Reading a nanobody interface on aspartate transaminase

The surface this nanobody covers is a helical patch on an aspartate transaminase from Alphaproteobacteria, where leucines, alanines and prolines lie among charged side chains. Every structure here is a computed model, and computation, not experiment, decides whether a substitution strengthens binding, weakens it or leaves it alone.

Target sequence: MDETAELEGHVENYARNRELLLAALPSLGLDRIAPPDGAFYIYADIGHLTNDSLAFCQQLLRDTGVATAPGIDFDPVDGHRFIRFSFAVSTALVEDAIARMVPWFAARG

Starting nanobody: QVQLQESGGGLVQAGGSLRLSCAASGSVSSIYIDTWYRQAPGKQREWVATMLSSGRAFYASSVEGRFTLSRDNAKNTVYLQMNSLKPEDTAVYYCNLSQILTQYWGQGTQVTVSS

In silico complex, binder last:
Amino acid sequence: MDETAELEGHVENYARNRELLLAALPSLGLDRIAPPDGAFYIYADIGHLTNDSLAFCQQLLRDTGVATAPGIDFDPVDGHRFIRFSFAVSTALVEDAIARMVPWFAARG
Amino acid sequence: QVQLQESGGGLVQAGGSLRLSCAASGSVSSIYIDTWYRQAPGKQREWVATMLSSGRAFYASSVEGRFTLSRDNAKNTVYLQMNSLKPEDTAVYYCNLSQILTQYWGQGTQVTVSS
């Protein structure tokens, strides 16, 4: 009972975080997401920005402190063109990440 | 679905102030991101400030301390208060409203800061 209520609280929080990231994607210049293959991330196409998702994620981390996952960790064929955003974190962390990413993506745009 | 109307631009002397408004009409989501950009002649568009629907606001280093975002939720209007204006703030200012997988742009408002 208590574990179920706590799990339901995490699901509701993550649903809000997911919507917030989806609302941010146009501001990042990311207009395509892959069909969902998991409950806790957004898998977005960055192929118009790079063909090397690993290097892209490393640069993003260096410049903004925002950790993301390159698509090659999950898809060896097409993952070089995708980035994964996790939203299974606090809403404050999602908001901080968006604040750092908006200007970074705008400069690359 | 959403239309943005910018206002408040104009000509002002250096050191002066202007308040820009971006009024949204239509079906505004409860989760959105308001952003101001600006573009000076011959330059690339530049990020100025962003406000999340939670009320948290973030600013470019070139305007931090001089520009302040605020929002009137009853009117679906975001304001950019611009103080201590400099000639390098001269630009067309654009508001942007980003929602789930969609975004909307205003038509821009000219801000000219004379020295």

Numbering is sequential along each chain and follows no antibody scheme. At the outset, CDR1 lies against the target's Glu19, Leu20 and Ala24, CDR2 faces its Glu95, Asp96 and Ala99, and CDR3 runs along its Glu19 to Ser27. Each mutant is made from, and compared with, the best design so far, called the template.

1. What happens with L52R in CDR2 and N96S in CDR3? Prediction: the mutant ranks far lower. Binder Leu52 rests against target Glu95, while binder Asn96 only grazes target Ser27. Arginine might seem a natural partner for glutamate, but the mutant has no reliable modelled pose, so its contacts cannot explain the loss.

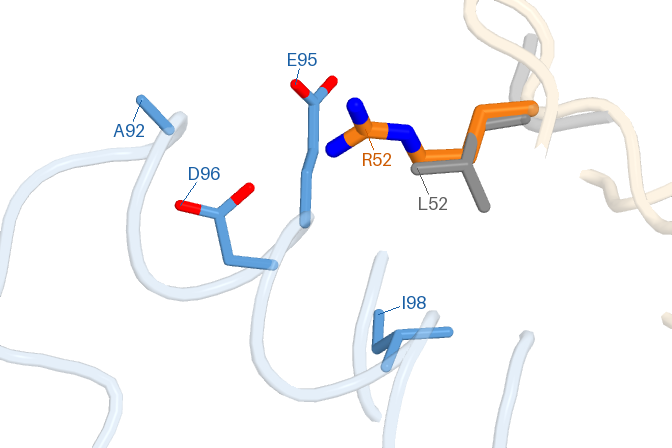
L52R laid onto the earlier pose near target Ala92, Glu95, Asp96 and Ile98, with the old side chain gray, the new one orange and target residues blue. The close-ups each come from a single predicted structure, whose polar contacts are dashed; the text counts only contacts that most of the models share.

2. Suppose L52R is paired instead with T102M in CDR3? Prediction: binding is much weaker. Binder Thr102 hardly reaches target Pro26, and again the mutant cannot be placed with confidence. The arginine common to both mutants is the likelier cause, perhaps because its charge sits poorly beside the target's nonpolar Leu20 and Ile98.

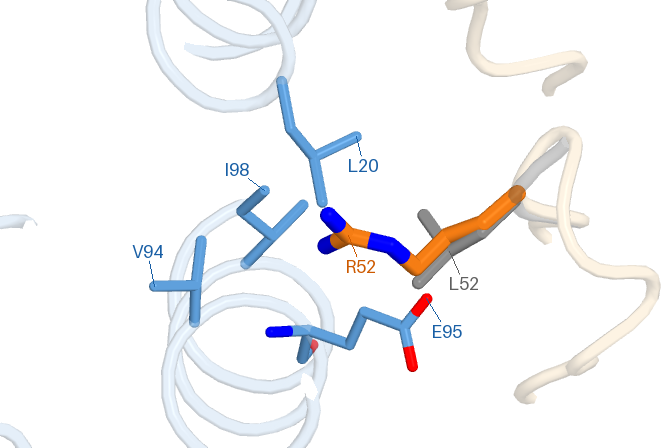
L52R laid onto the earlier pose near target Leu20, Val94, Glu95 and Ile98.

3. How does L52F fare together with Q99R in CDR3? Prediction: it comes out ahead. Where leucine meets only target Glu95, Phe52 also reaches Leu20, Ile98 and Ala99. Binder position 99 stays at the fringe as either glutamine or arginine. Elsewhere, binder Ile33 gains target Leu20, and binder Phe58 gains target Asp96. A broad ring covering nonpolar surface is the plausible source of the gain, though it is not tested alone. Both substitutions enter the template.

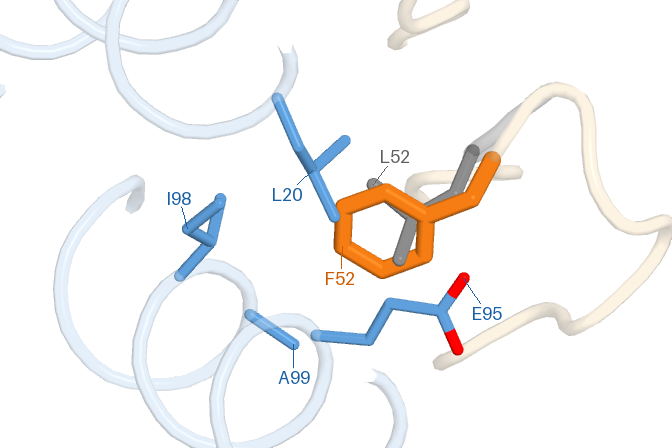
L52F with target Leu20, Glu95, Ile98 and Ala99.

4. What follows from S54K and R56N, both in CDR2? Prediction: the pair is expected to hurt badly. Binder Arg56 forms salt bridges with target Glu95 and Asp96 and a hydrogen bond to the backbone of Ala92; neutral Asn56 manages only a hydrogen bond to Glu95. Lys54 gives up serine's hydrogen bond to Glu95 and lands against the target's positive Arg16. Lost attraction and new repulsion may both contribute.

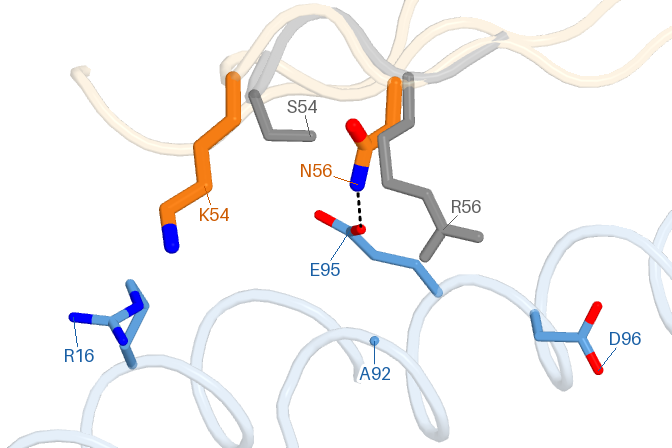
R56N and S54K with target Arg16, Ala92, Glu95 and Asp96.

5. What about I31V in CDR1 with I100D in CDR3? Prediction: binding is about the same. Binder Val31, though smaller, still lies against target Glu19 and Leu20. Asp100 largely loses isoleucine's packing on target Glu19 and Leu22, while neighboring binder Leu101 settles against target Leu22 and Leu25, which may compensate. The template stays.

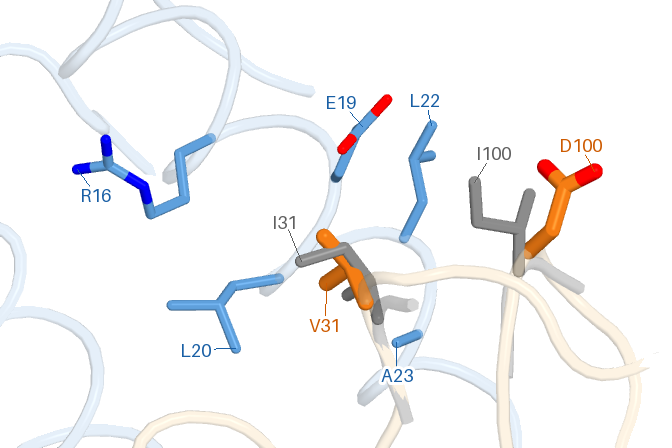
I31V and I100D with target Arg16, Glu19, Leu20, Leu22 and Ala23.

6. Where does I33Y in CDR1, combined with R56Q, leave the design? Prediction: far behind the template. Binder Ile33 sits against target Leu20, Ala23 and Ala24, a spot that tyrosine could crowd. Glutamine lacks the charge that Arg56 offers to the target's Glu95 and Asp96. With no dependable pose for the mutant, both explanations remain conjecture.

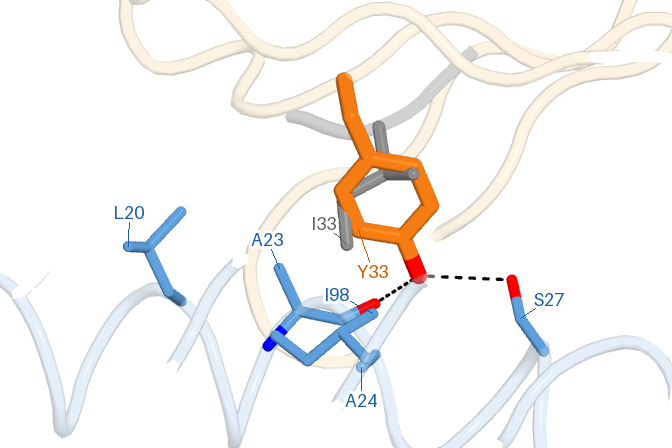
I33Y with target Leu20, Ala23, Ala24, Ser27 and Ile98.

7. How do F58Y in CDR2 and L101G in CDR3 affect the ranking? Prediction: it hardly moves. Binder Tyr58 keeps the ring's contact with target Asp96 and Ala99, adds Glu95, and hydrogen-bonds to the Asp96 backbone. However, binder Arg56 loses its links to target Ala92 and Asp96. Gly101 drops leucine's backbone hydrogen bond with target Leu22, while binder Ser98 and Ile100 pick up contacts nearby. Gains and losses appear to cancel, and neither substitution is adopted here.

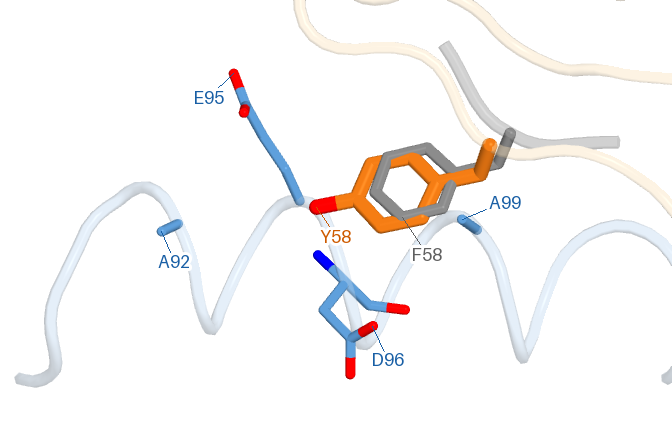
F58Y with target Ala92, Glu95, Asp96 and Ala99.

8. What do S98D and R99K do in CDR3? Prediction: the mutant ranks level with the template. Binder Asp98 keeps serine's hydrogen bond to target Ser27 but loses the one to the Ala23 backbone, as expected of a carboxylate with no hydrogen to donate. Binder Lys99 is as peripheral as the arginine it replaces. This edge of the interface seems to tolerate different polar groups.

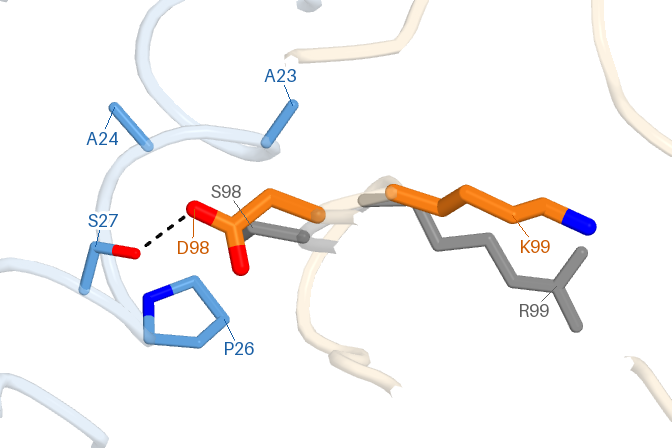
S98D and R99K with target Ala23, Ala24, Pro26 and Ser27.

9. And if L101G is joined by Q103A, trimming CDR3? Prediction: there is no real change. Binder Gln103 leans on target Pro26 and hydrogen-bonds to its backbone, whereas alanine just brushes it. Gly101 again loses the bond to target Leu22. Meanwhile, binder Ser98 bonds to the target's Ser27 backbone and binder Ile100 meets target Ala23, suggesting that the loop resettles to make up the difference.

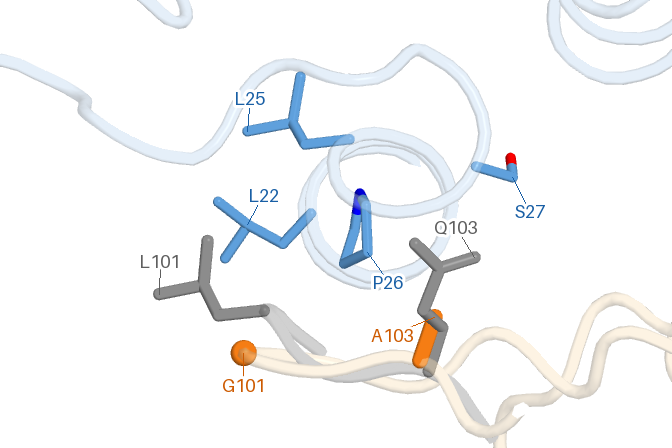
L101G and Q103A with target Leu22, Leu25, Pro26 and Ser27.

10. What is the effect of S54T with R56K? Prediction: the mutant binds worse. Binder Thr54 preserves the hydrogen bond to target Glu95. Lys56, although still positive, scarcely meets target Ala92 and Glu95 and forms no salt bridge, and binder Phe52 slips off target Ala99. Charge alone seems insufficient: arginine's longer reach and flat guanidinium group can engage several oxygens at once.

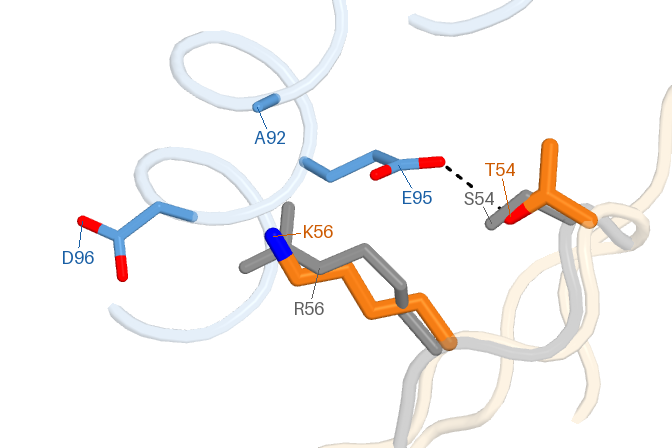
R56K and S54T with target Ala92, Glu95 and Asp96.

11. Now take S54H with Q103M: where does it rank? Prediction: about even with the template. Binder His54 makes no lasting contact, so serine's bond to target Glu95 disappears. Binder Met103 still rests on target Pro26, without glutamine's hydrogen bond. Binder Arg56 also loses its bridge to target Asp96 but keeps the one to Glu95. The lost bonds appear dispensable, which points toward position 56 in the earlier CDR2 pairs.

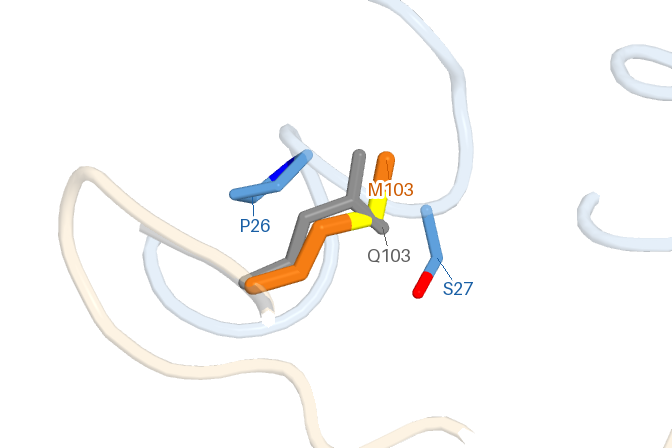
Q103M with target Pro26 and Ser27.

12. How does CDR2 respond to F52W and R56Q? Prediction: binding is far weaker. Tryptophan may be too large for the space binder Phe52 fills among target Leu20, Glu95, Ile98 and Ala99, and glutamine cannot reproduce the salt bridges of Arg56. No trustworthy pose emerges. Since R56Q also appears in another heavy loss, tryptophan itself cannot be judged.

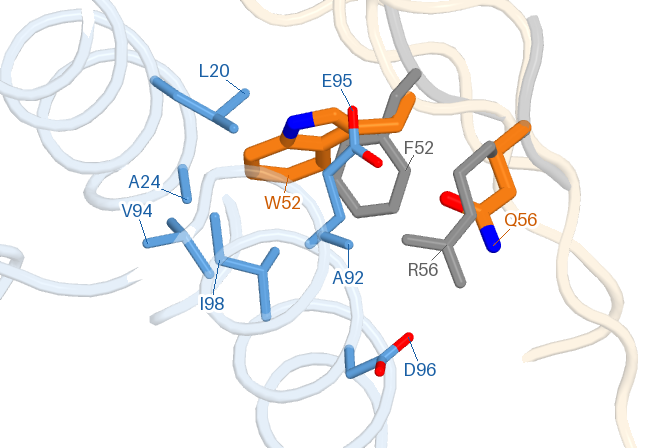
F52W and R56Q laid onto the earlier pose near target Leu20, Ala24, Ala92, Val94, Glu95, Asp96 and Ile98.

13. What comes of T102G and Q103A in CDR3? Prediction: the ranking is essentially unchanged. Binder position 102 only skims target Pro26 with or without a side chain. Ala103 touches that proline but cannot make glutamine's hydrogen bond, and binder Leu101 loses its backbone bond to target Leu22. The side chains at this end of the loop seem to contribute little.

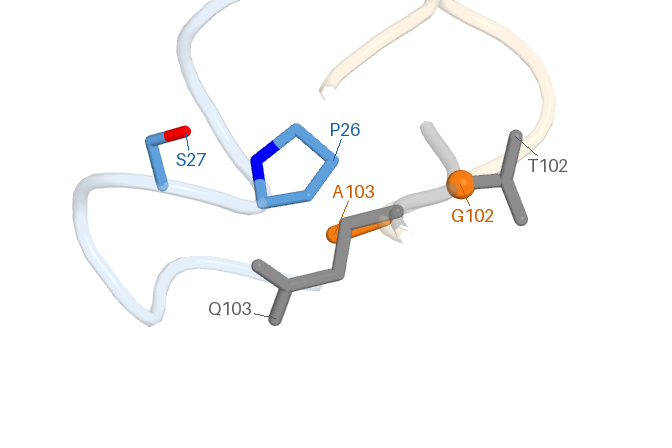
Q103A and T102G with target Pro26 and Ser27.

14. What if F52L restores the original leucine, alongside S98G? Prediction: the mutant falls far behind. Binder Leu52 touches only target Glu95, leaving Leu20, Ile98 and Ala99, while Gly98 loses serine's hydrogen bonds to target Ala23 and Ser27. The binder seems to shift: its framework Trp47 and its Phe58 now meet target Val102, and its Arg56 loses the bridge to target Glu95. This supports a role for the ring at 52, although the glycine may share responsibility.

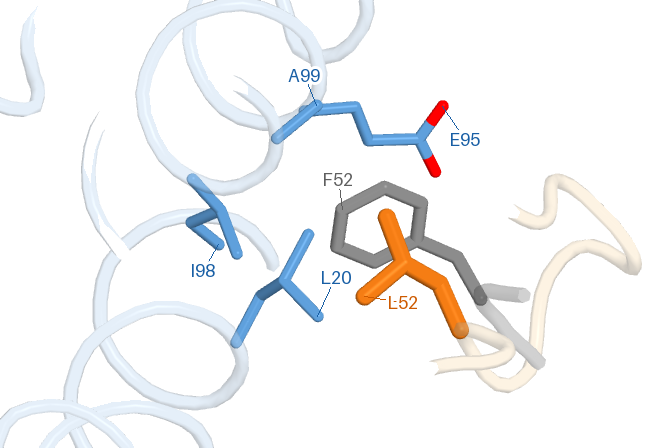
F52L with target Leu20, Glu95, Ile98 and Ala99.

15. How do S54G and R56Y compare with the template? Prediction: they are expected to hurt a great deal. Binder Gly54 makes no stable contact. Tyr56 lies against target Glu95 but replaces none of arginine's polar interactions, and binder Phe52, Phe58 and Ser98 lose contacts too. An aromatic ring appears to be a poor substitute for a positive group at this acidic spot.

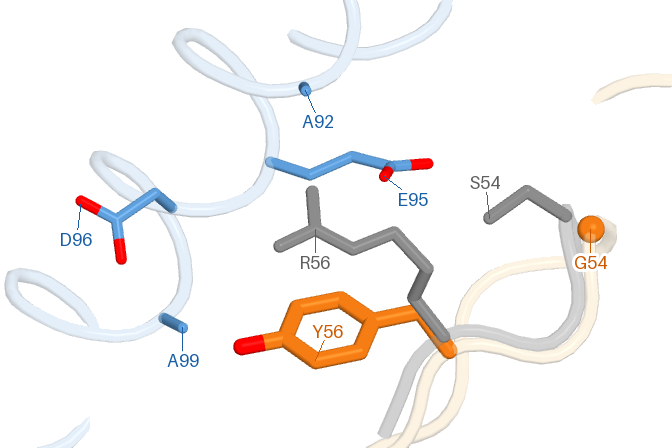
R56Y and S54G with target Ala92, Glu95, Asp96 and Ala99.

16. What does D34I in CDR1 do when combined with L101G? Prediction: the mutant ranks higher. Neither aspartate nor isoleucine at binder position 34 holds a contact with the target, but neighboring Ile33 trades target Ala23 for Ile98. Gly101 behaves as before: the bond to target Leu22 goes, and binder Ser98 and Ile100 gain contacts. Because earlier L101G mutants rank level, D34I is the likelier contributor, perhaps by improving packing within the nanobody. The contacts do not settle this. Both substitutions join the template.

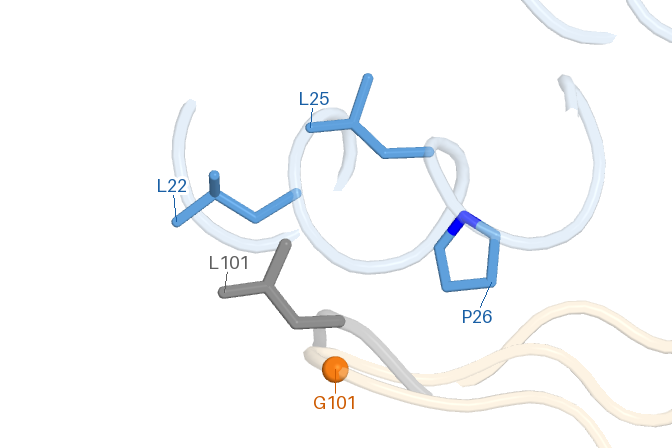
L101G with target Leu22, Leu25 and Pro26.

17. What results from I31F in CDR1 and F58L in CDR2? Prediction: this mutant binds worse. Binder Phe31 keeps target Glu19 but exchanges nonpolar Leu20 for charged Arg16. Leu58 retains only target Ala99, losing the ring's contact with Glu95 and Asp96, and binder Phe52 also leaves target Ala99. Poorer packing at either position could account for the drop.

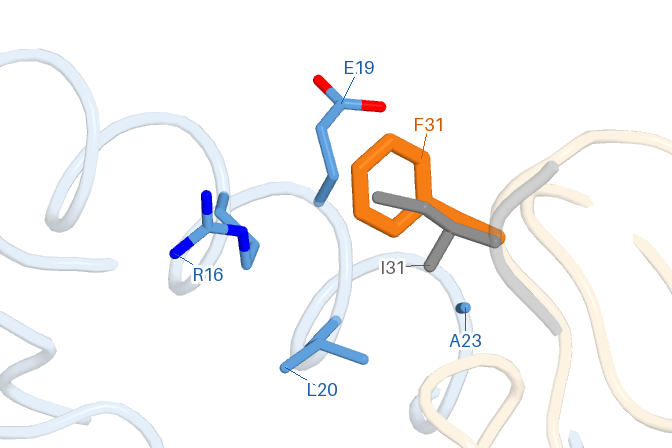
I31F with target Arg16, Glu19, Leu20 and Ala23.

The best design overall is mutant 16, carrying D34I, L52F, Q99R and L101G. It is predicted to bind far better than the starting nanobody, and its interface is modelled with confidence.

Final nanobody: QVQLQESGGGLVQAGGSLRLSCAASGSVSSIYIITWYRQAPGKQREWVATMFSSGRAFYASSVEGRFTLSRDNAKNTVYLQMNSLKPEDTAVYYCNLSRIGTQYWGQGTQVTVSS

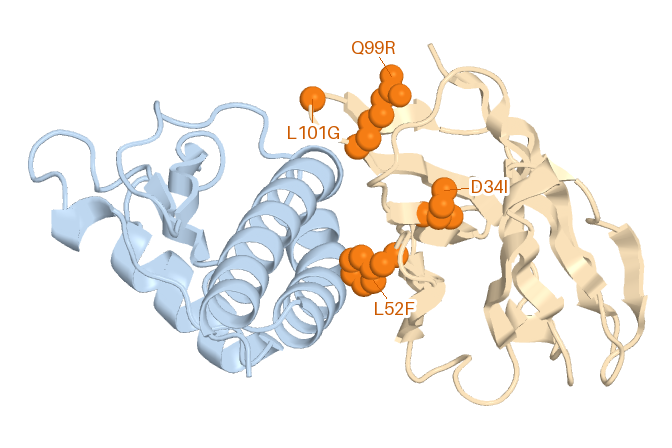
The final complex, with the target pale blue, the binder pale orange and side chains that differ from the start as orange spheres.

What does this target want from a binder? With the caution that every substitution is tested in a pair, the predictions favor an interface centered on CDR2. They favor phenylalanine at binder position 52, spanning target Leu20, Glu95, Ile98 and Ala99, and arginine at 56, bridging to target Glu95 and bonding to the Ala92 backbone. Around these they favor an aromatic ring at 58, compact branched side chains at 31 and 33 against target Leu20, and possibly a nonpolar residue at 34. A hydrogen-bonding side chain at 98, facing target Ser27, seems worth keeping, while binder positions 99 to 103 accept considerable variation.

The predictions argue most consistently against replacing Arg56, even with lysine, and against arginine or a return to leucine at 52. More tentatively, they disfavor lysine at 54 beside the target's Arg16, bulky rings at 31 or 33, and leucine at 58.